# Tuning a minibinder against a P-II nitrogen regulator

The target, a P-II family nitrogen regulator from Nitrospirota: MKIVEAILKSSKVDAVKSALVKVGVRGLTVVDVNGFGNKKAEREIYRGAEFTPEFVPMVNMRVIVGDDEAQRAIDTIVGTSQTGKAGDGIIFVGGISELVRISTGETGEKAL

The starting minibinder: SLDEDESEDERLRRMLRYGLAVSPEVIEFLREERGIDAEDADYNLFIPSEGDLIYAFSNGYLVRMDADGRLSAFEYYDLSDANR

Predicted complex (target, then binder):
């Protein structure tokens, strides 16, 4: 089992959620995120002047899927959210060793 | 407000906390775990409300520091890059 995490523009969250539900994702978690790009040229400007960084509000979406479903989830998020412009966001994937659905006691992929 | 009373040391520590100057531990972790030197790399910093720090480096690797200070490394897909 895997956890697919996407950090996206807030404006894309509803469309991505709807698309994931249509491909069989039964639940997801969202967390508010502040984002900031840090380029070398901007760091040199910060050293030369007093400066407060500007953070951009984003959302971290998290879905747990079976190993064979992770690529479909990735492709769904990309297809729904990608514009090719800066600030679209990122996707990364971690491993999940065990999943239990509290309401049913189901474990593993049955808990999905 | 942090404007009038903040010393240069306090500002630098706040910038390190928010990732404007990447912590040496993050750089060394990525070097040890993946053989990647990111000391001068561009990056995006993401700060989830949970208190994690996520450094997404321009080389396609990210480092997550959780609220307990534990580090993990991931490859990631940048959605702004159409070629993935």

Binder strand 1 pairs with target residues D32 to N38, and strand 4 pairs with target I91. Between these pairings lies a largely hydrophobic target surface that includes I7, V33, M58, I90 and F92.

All structures and binding effects here come from computation, not experiment. Each variant is built on the best design so far and compared with it, and its changes carry forward only where stated.

## D42S/E50L

If the D42S/E50L variant were made, would it lose grip on the target? Yes, its predicted grip loosens. Binder loop residue D42 rests on target K39 and hydrogen-bonds to the K40 backbone, whereas serine only grazes N38. Leucine at 50 keeps target V31 but cannot make glutamate's salt bridge to R62. Binder Y43 also loses a hydrogen bond to target N38. Either acidic residue may matter.

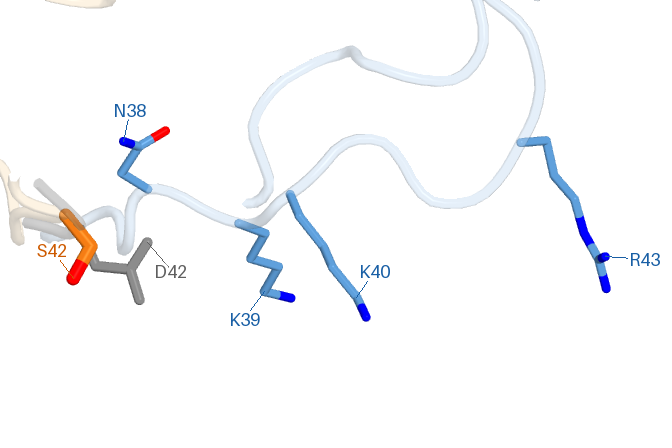
D42S near target N38, K39 and K40, with the old side chain gray, the new one orange and target residues blue. These views use one predicted model apiece and draw its polar contacts as dashes; the text goes by what most predictions agree on, which may be fewer bonds.

## R11T/F46Y

Would R11T/F46Y be a stronger or a weaker candidate for binding? Neither; it is predicted to be about equivalent. Binder helix position 11 has no steady target contact either way. In strand 1, tyrosine covers the same target residues as phenylalanine (I7, V33, G35, M58 and I90), suggesting room for its hydroxyl.

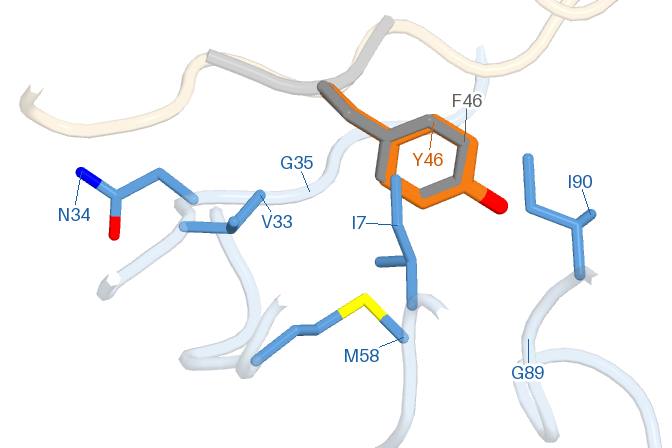
F46Y among target I7, V33, G35, M58 and I90.

## I47S/R84N

Does I47S/R84N hold onto the target as well as before? No, its modelled hold is far weaker. Serine keeps the backbone bond to target N34, and the binder's last residue stays clear of the target. Nearby, however, binder F46, S49 and E50 lose contacts with target V33, D32 and V31 respectively, despite new packing elsewhere. Serine favors strands less than isoleucine does and may unsettle the pairing.

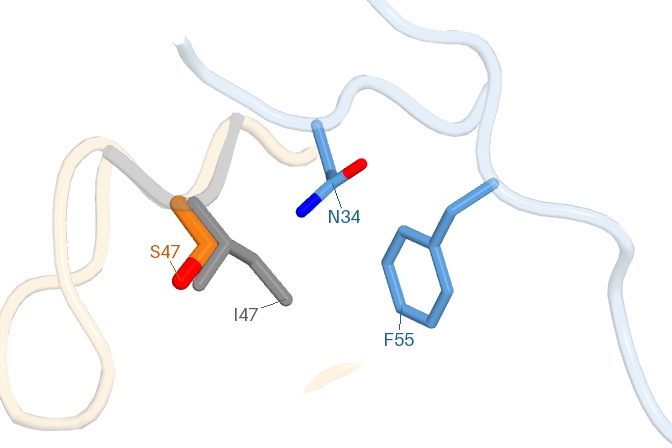
I47S beside target N34 and F55.

## L62A/F74Y

Would L62A/F74Y lose grip? Yes, it is expected to loosen. Binder L62 in strand 3 and F74 in strand 4 both lean on target F92. Alanine no longer reaches it, while tyrosine keeps F92 and V93 but loses G94. Thinner hydrophobic cover is a plausible cause.

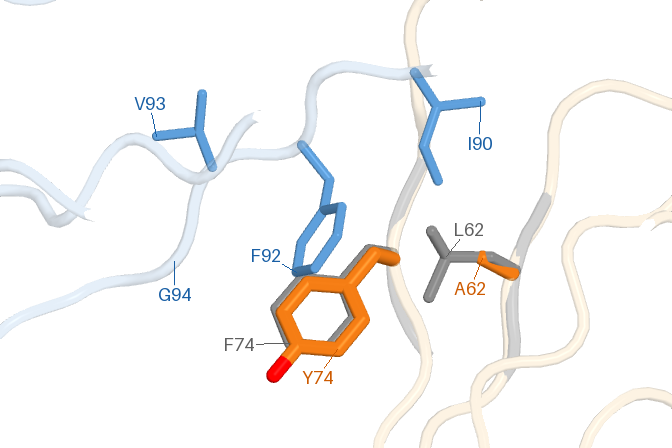
L62A and F74Y around target F92, V93 and G94.

## L20S/L62F

Would L20S/L62F bind more strongly or more weakly? Far more weakly, the prediction suggests, with no reliable binding arrangement found. Binder helix residue L20 only skims the target near F36 and N38, so serine may harm the binder's own packing. Phenylalanine at 62 could also crowd target F92.

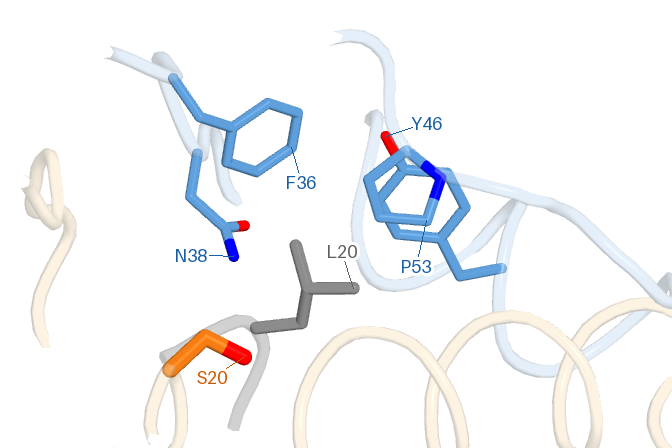
L20S overlaid on the earlier design's pose, near target F36, N38, Y46 and P53.

## F46Y/P48T

Does F46Y/P48T hold on as well as before? Yes, and it is predicted to hold better. Binder Y46 keeps its hydrophobic contacts, T48 rests on target V33 as proline did, and S49 now packs against target D32. Threonine suits a strand better than proline, which may ease the pairing. F46Y made little difference alongside R11T, pointing toward P48T, though that change is not tested alone. Both carry forward in the new best design so far.

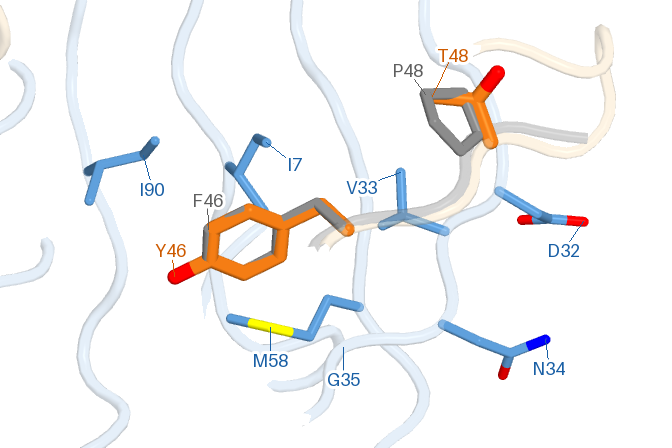
F46Y and P48T beside target I7, D32, V33, M58 and I90.

## D5E/Y77R

Would D5E/Y77R lose grip? No, its computed grip stays about the same. Binder position 5 makes no steady target contact. In strand 4, arginine gives up tyrosine's packing on target V78 and hydrogen bond to Q82, but keeps the backbone bond to I91, which may be what counts here.

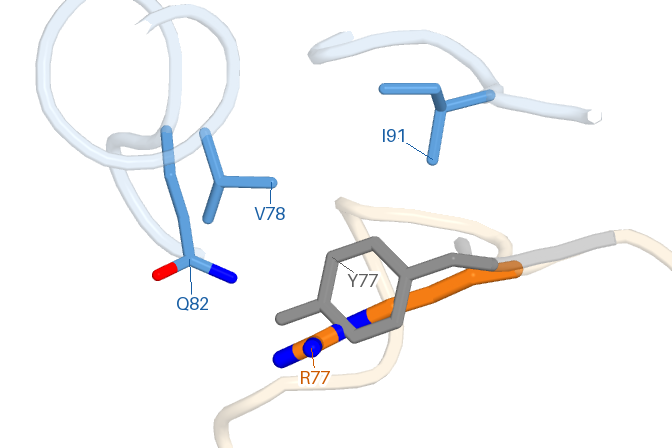
Y77R near target V78, Q82 and I91.

## R64M/R84L

Would R64M/R84L be a stronger or a weaker candidate? Neither; its predicted binding is similar. Binder R64 in strand 3 forms a salt bridge with target E5 but sits near the like-charged R62. Methionine trades both for packing on F92, perhaps an even exchange. Leucine at 84 drops arginine's contact with target V78.

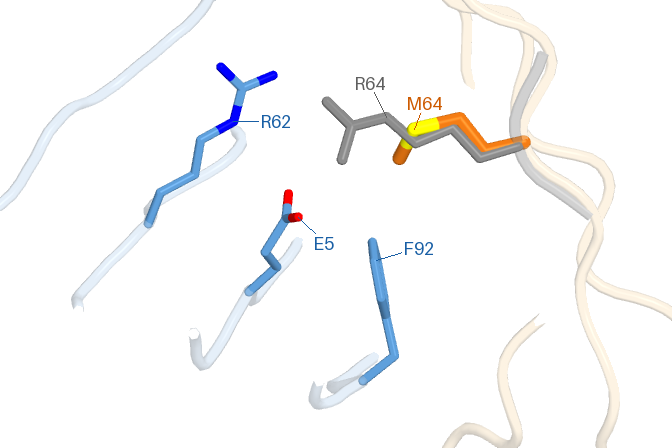
R64M near target E5, R62 and F92.

## A41I/I47M

Does A41I/I47M still hold on as well? Yes, about as well in the model. Binder loop position 41 only brushes target R43 with either residue. Methionine at 47 keeps both the backbone bond to target N34 and the packing isoleucine now makes on F55, so another sizeable hydrophobic residue seems acceptable.

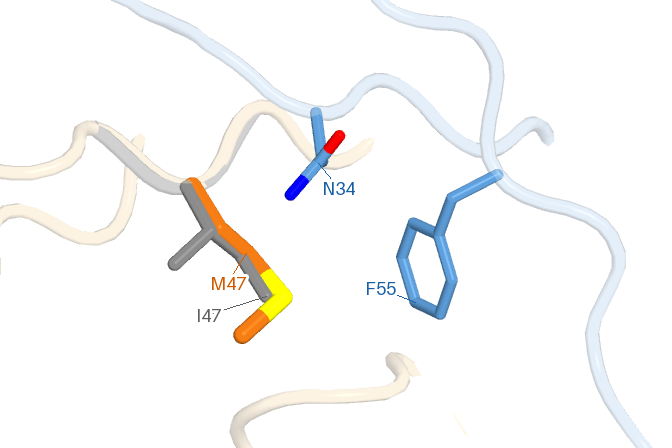
I47M beside target N34 and F55.

## D40E/L45T

Would D40E/L45T lose grip? Yes, a looser grip is predicted. Binder loop residue E40 adds a salt bridge to target K40, and T45 keeps strand 1's backbone bond to F36. However, binder L16 loses target F55. The smaller threonine might support the helix less well, but the contacts give no clear explanation.

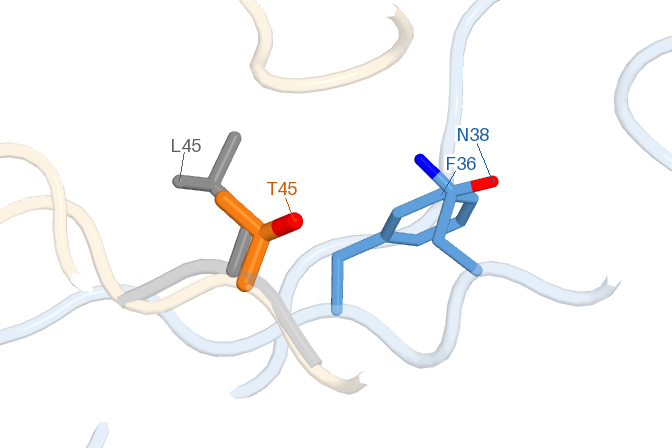
L45T beside target F36 and N38.

## L16E/D40A

Would L16E/D40A be stronger or weaker at binding? Weaker, by prediction. Binder helix residue L16 nestles against target F36, P53 and F55, a nonpolar patch ill suited to a charge, and glutamate makes no steady contact. Alanine at 40 also reduces the packing on target K40 to a graze, so both changes may contribute.

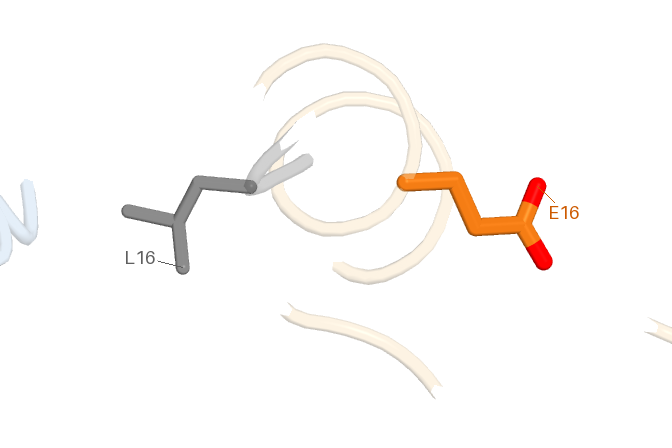
L16E with the old binder overlaid on the new pose and no target residue close enough to draw.

## A56F/D78E

Does A56F/D78E hold on as well as before? No, it is expected to hold far less well, and it has no convincing modelled pose. Binder A56 in strand 2 lies just at target I90, and D78 in strand 4 skims G89 and I90. A bulky ring at 56 may not fit, though the longer acid at 78 could share the blame.

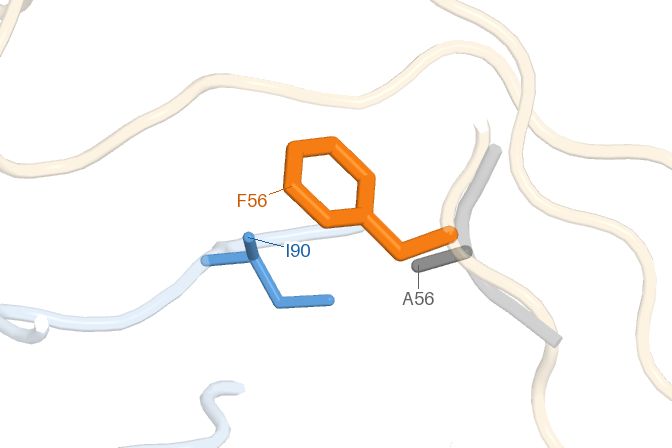
A56F beside target I90.

## Y46E/F74N

Would Y46E/F74N lose grip? Yes, severely, according to the prediction, and no dependable pose emerges. The binder loses the ring covering target I7, V33, M58 and I90, along with the ring on F92, V93 and G94. Charged or polar replacements probably suit these surfaces poorly.

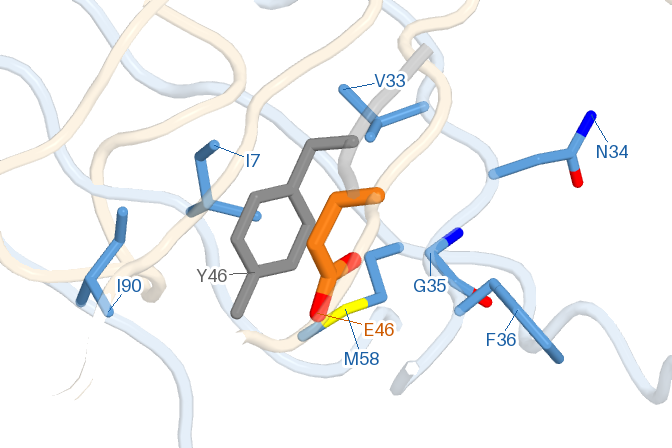
Y46E overlaid on the earlier design's pose, among target I7, V33, M58 and I90.

## E39A/D78I

Would E39A/D78I be a stronger or a weaker candidate? Weaker, the model suggests. Binder loop position 39 has no steady target contact, and isoleucine at 78 skims target G89 and I90 just as aspartate does. Binder D81 loses a backbone hydrogen bond to target Q82, but new packing appears elsewhere, leaving the cause unclear.

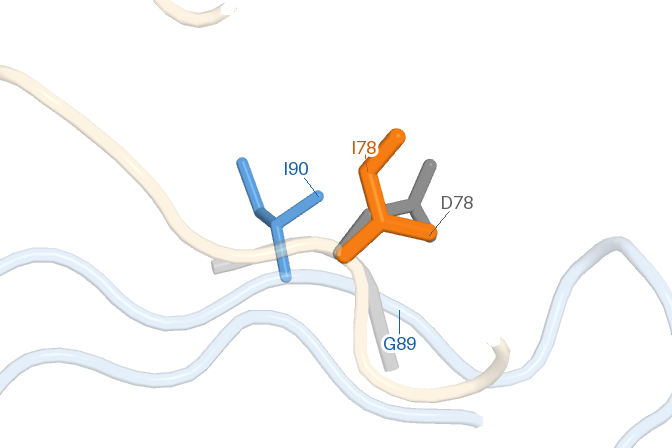
D78I near target G89 and I90.

## D40L/Y76M

Does D40L/Y76M hold on as well? No, its predicted hold is much poorer. Binder Y76 in strand 4 spans target I90 and F92, while methionine reaches only I90. Leucine at 40 loses target K40. The broad aromatic ring, the acid beside a lysine, or both may be needed.

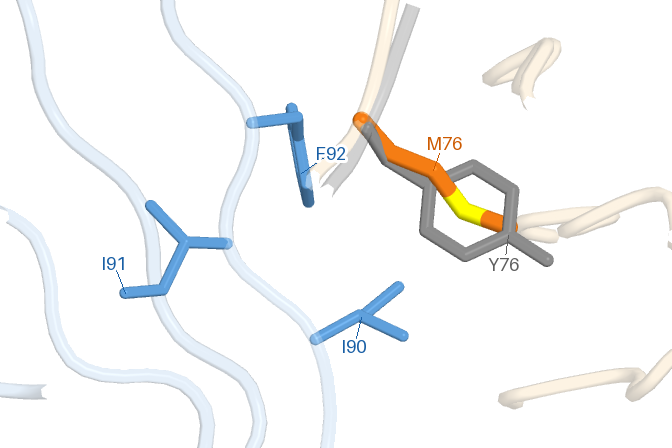
Y76M beside target I90, I91 and F92.

## E4P/A73V

Would E4P/A73V lose grip? No, its grip is predicted to tighten. Neither binder position touches the target steadily before or after, so contacts do not explain the gain. Proline may stiffen the opening loop, and valine may stabilize strand 4. Both changes carry forward in the new best design so far.

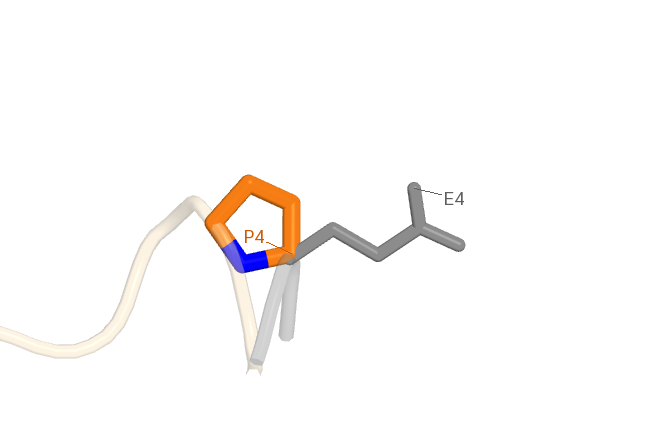
E4P, with no target residue close enough to draw.

## E50K/L79A

Would E50K/L79A be stronger or weaker at binding? Much weaker, as computed. Lysine at 50 keeps target V31 but replaces the salt bridge to R62 with a like charge. In the binder's closing loop, alanine keeps L79's backbone bonds yet no longer reaches target V78 or I91. Either loss could be costly.

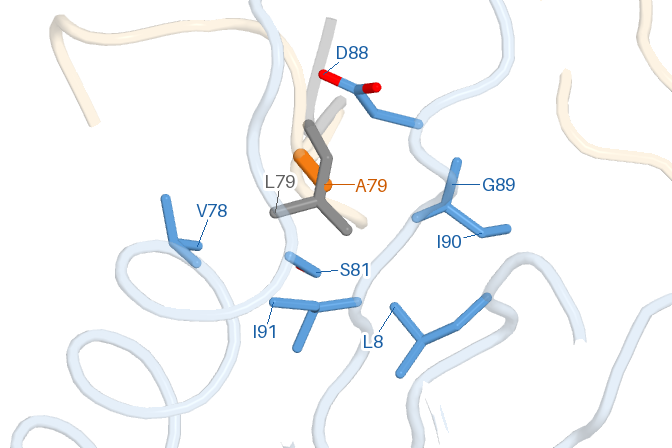
L79A near target V78, D88, G89 and I91.

## D42N/A56N

Does D42N/A56N hold on as well as before? No, it is predicted to hold far less well. Binder N42 keeps aspartate's contacts with target K39 and K40 but lacks its charge. N56 presses a polar group onto target I90, while binder Y76 loses target F92 and Y77 loses its bond to Q82. As with A56F, a larger residue at 56 may displace strand 4.

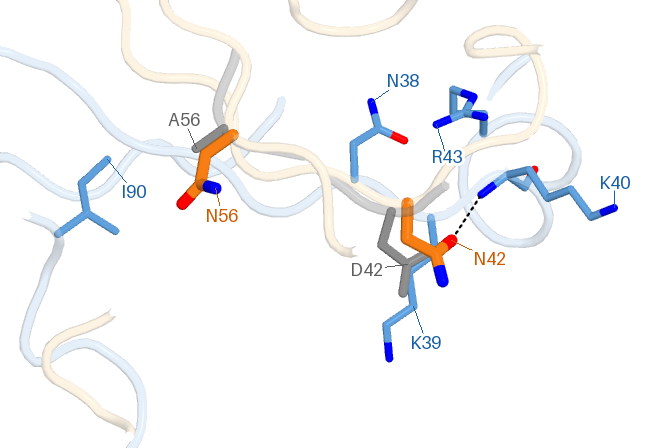
D42N and A56N with target K39, K40 and I90.

## The overall best design

The best design carries E4P/F46Y/P48T/A73V. It is predicted to bind far better than the start, with a confidently modelled interface.

Its sequence: SLDPDESEDERLRRMLRYGLAVSPEVIEFLREERGIDAEDADYNLYITSEGDLIYAFSNGYLVRMDADGRLSVFEYYDLSDANR

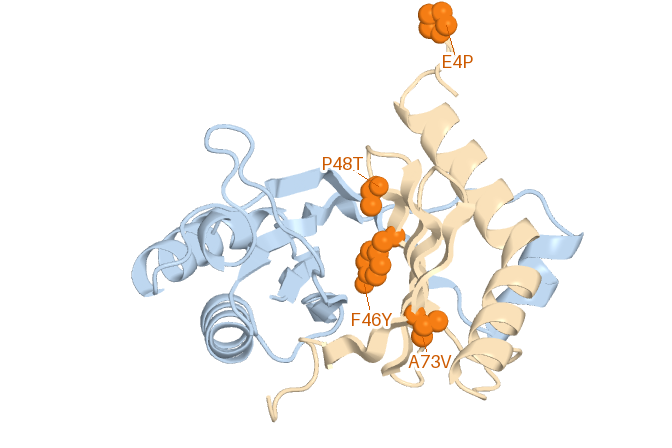
The final complex, with the target pale blue, the binder pale orange and side chains that differ from the start as orange spheres.

## What this target wants from a binder

Since changes come in pairs, each preference is an inference. The predictions favor backbone pairing along target D32 to N38 and at G89 and I91, supported by strand-friendly binder residues: isoleucine or methionine at 47, threonine at 48 and perhaps valine at 73.

They also favor broad hydrophobic cover. That means an aromatic ring at binder 46 over target I7, V33, M58 and I90, with L62, F74 and Y76 around target F92. Binder L16 suits the target's F36, P53 and F55 patch, and L79 suits V78 and I91. At the edges, acidic binder residues at 40, 42 and 50 complement target K39, K40 and R62, while binder positions 64 and 77 appear more forgiving.

The predictions argue against enlarging binder A56, shrinking the hydrophobic anchors or making them polar, adding bulk at 62, and placing a positive charge at 50.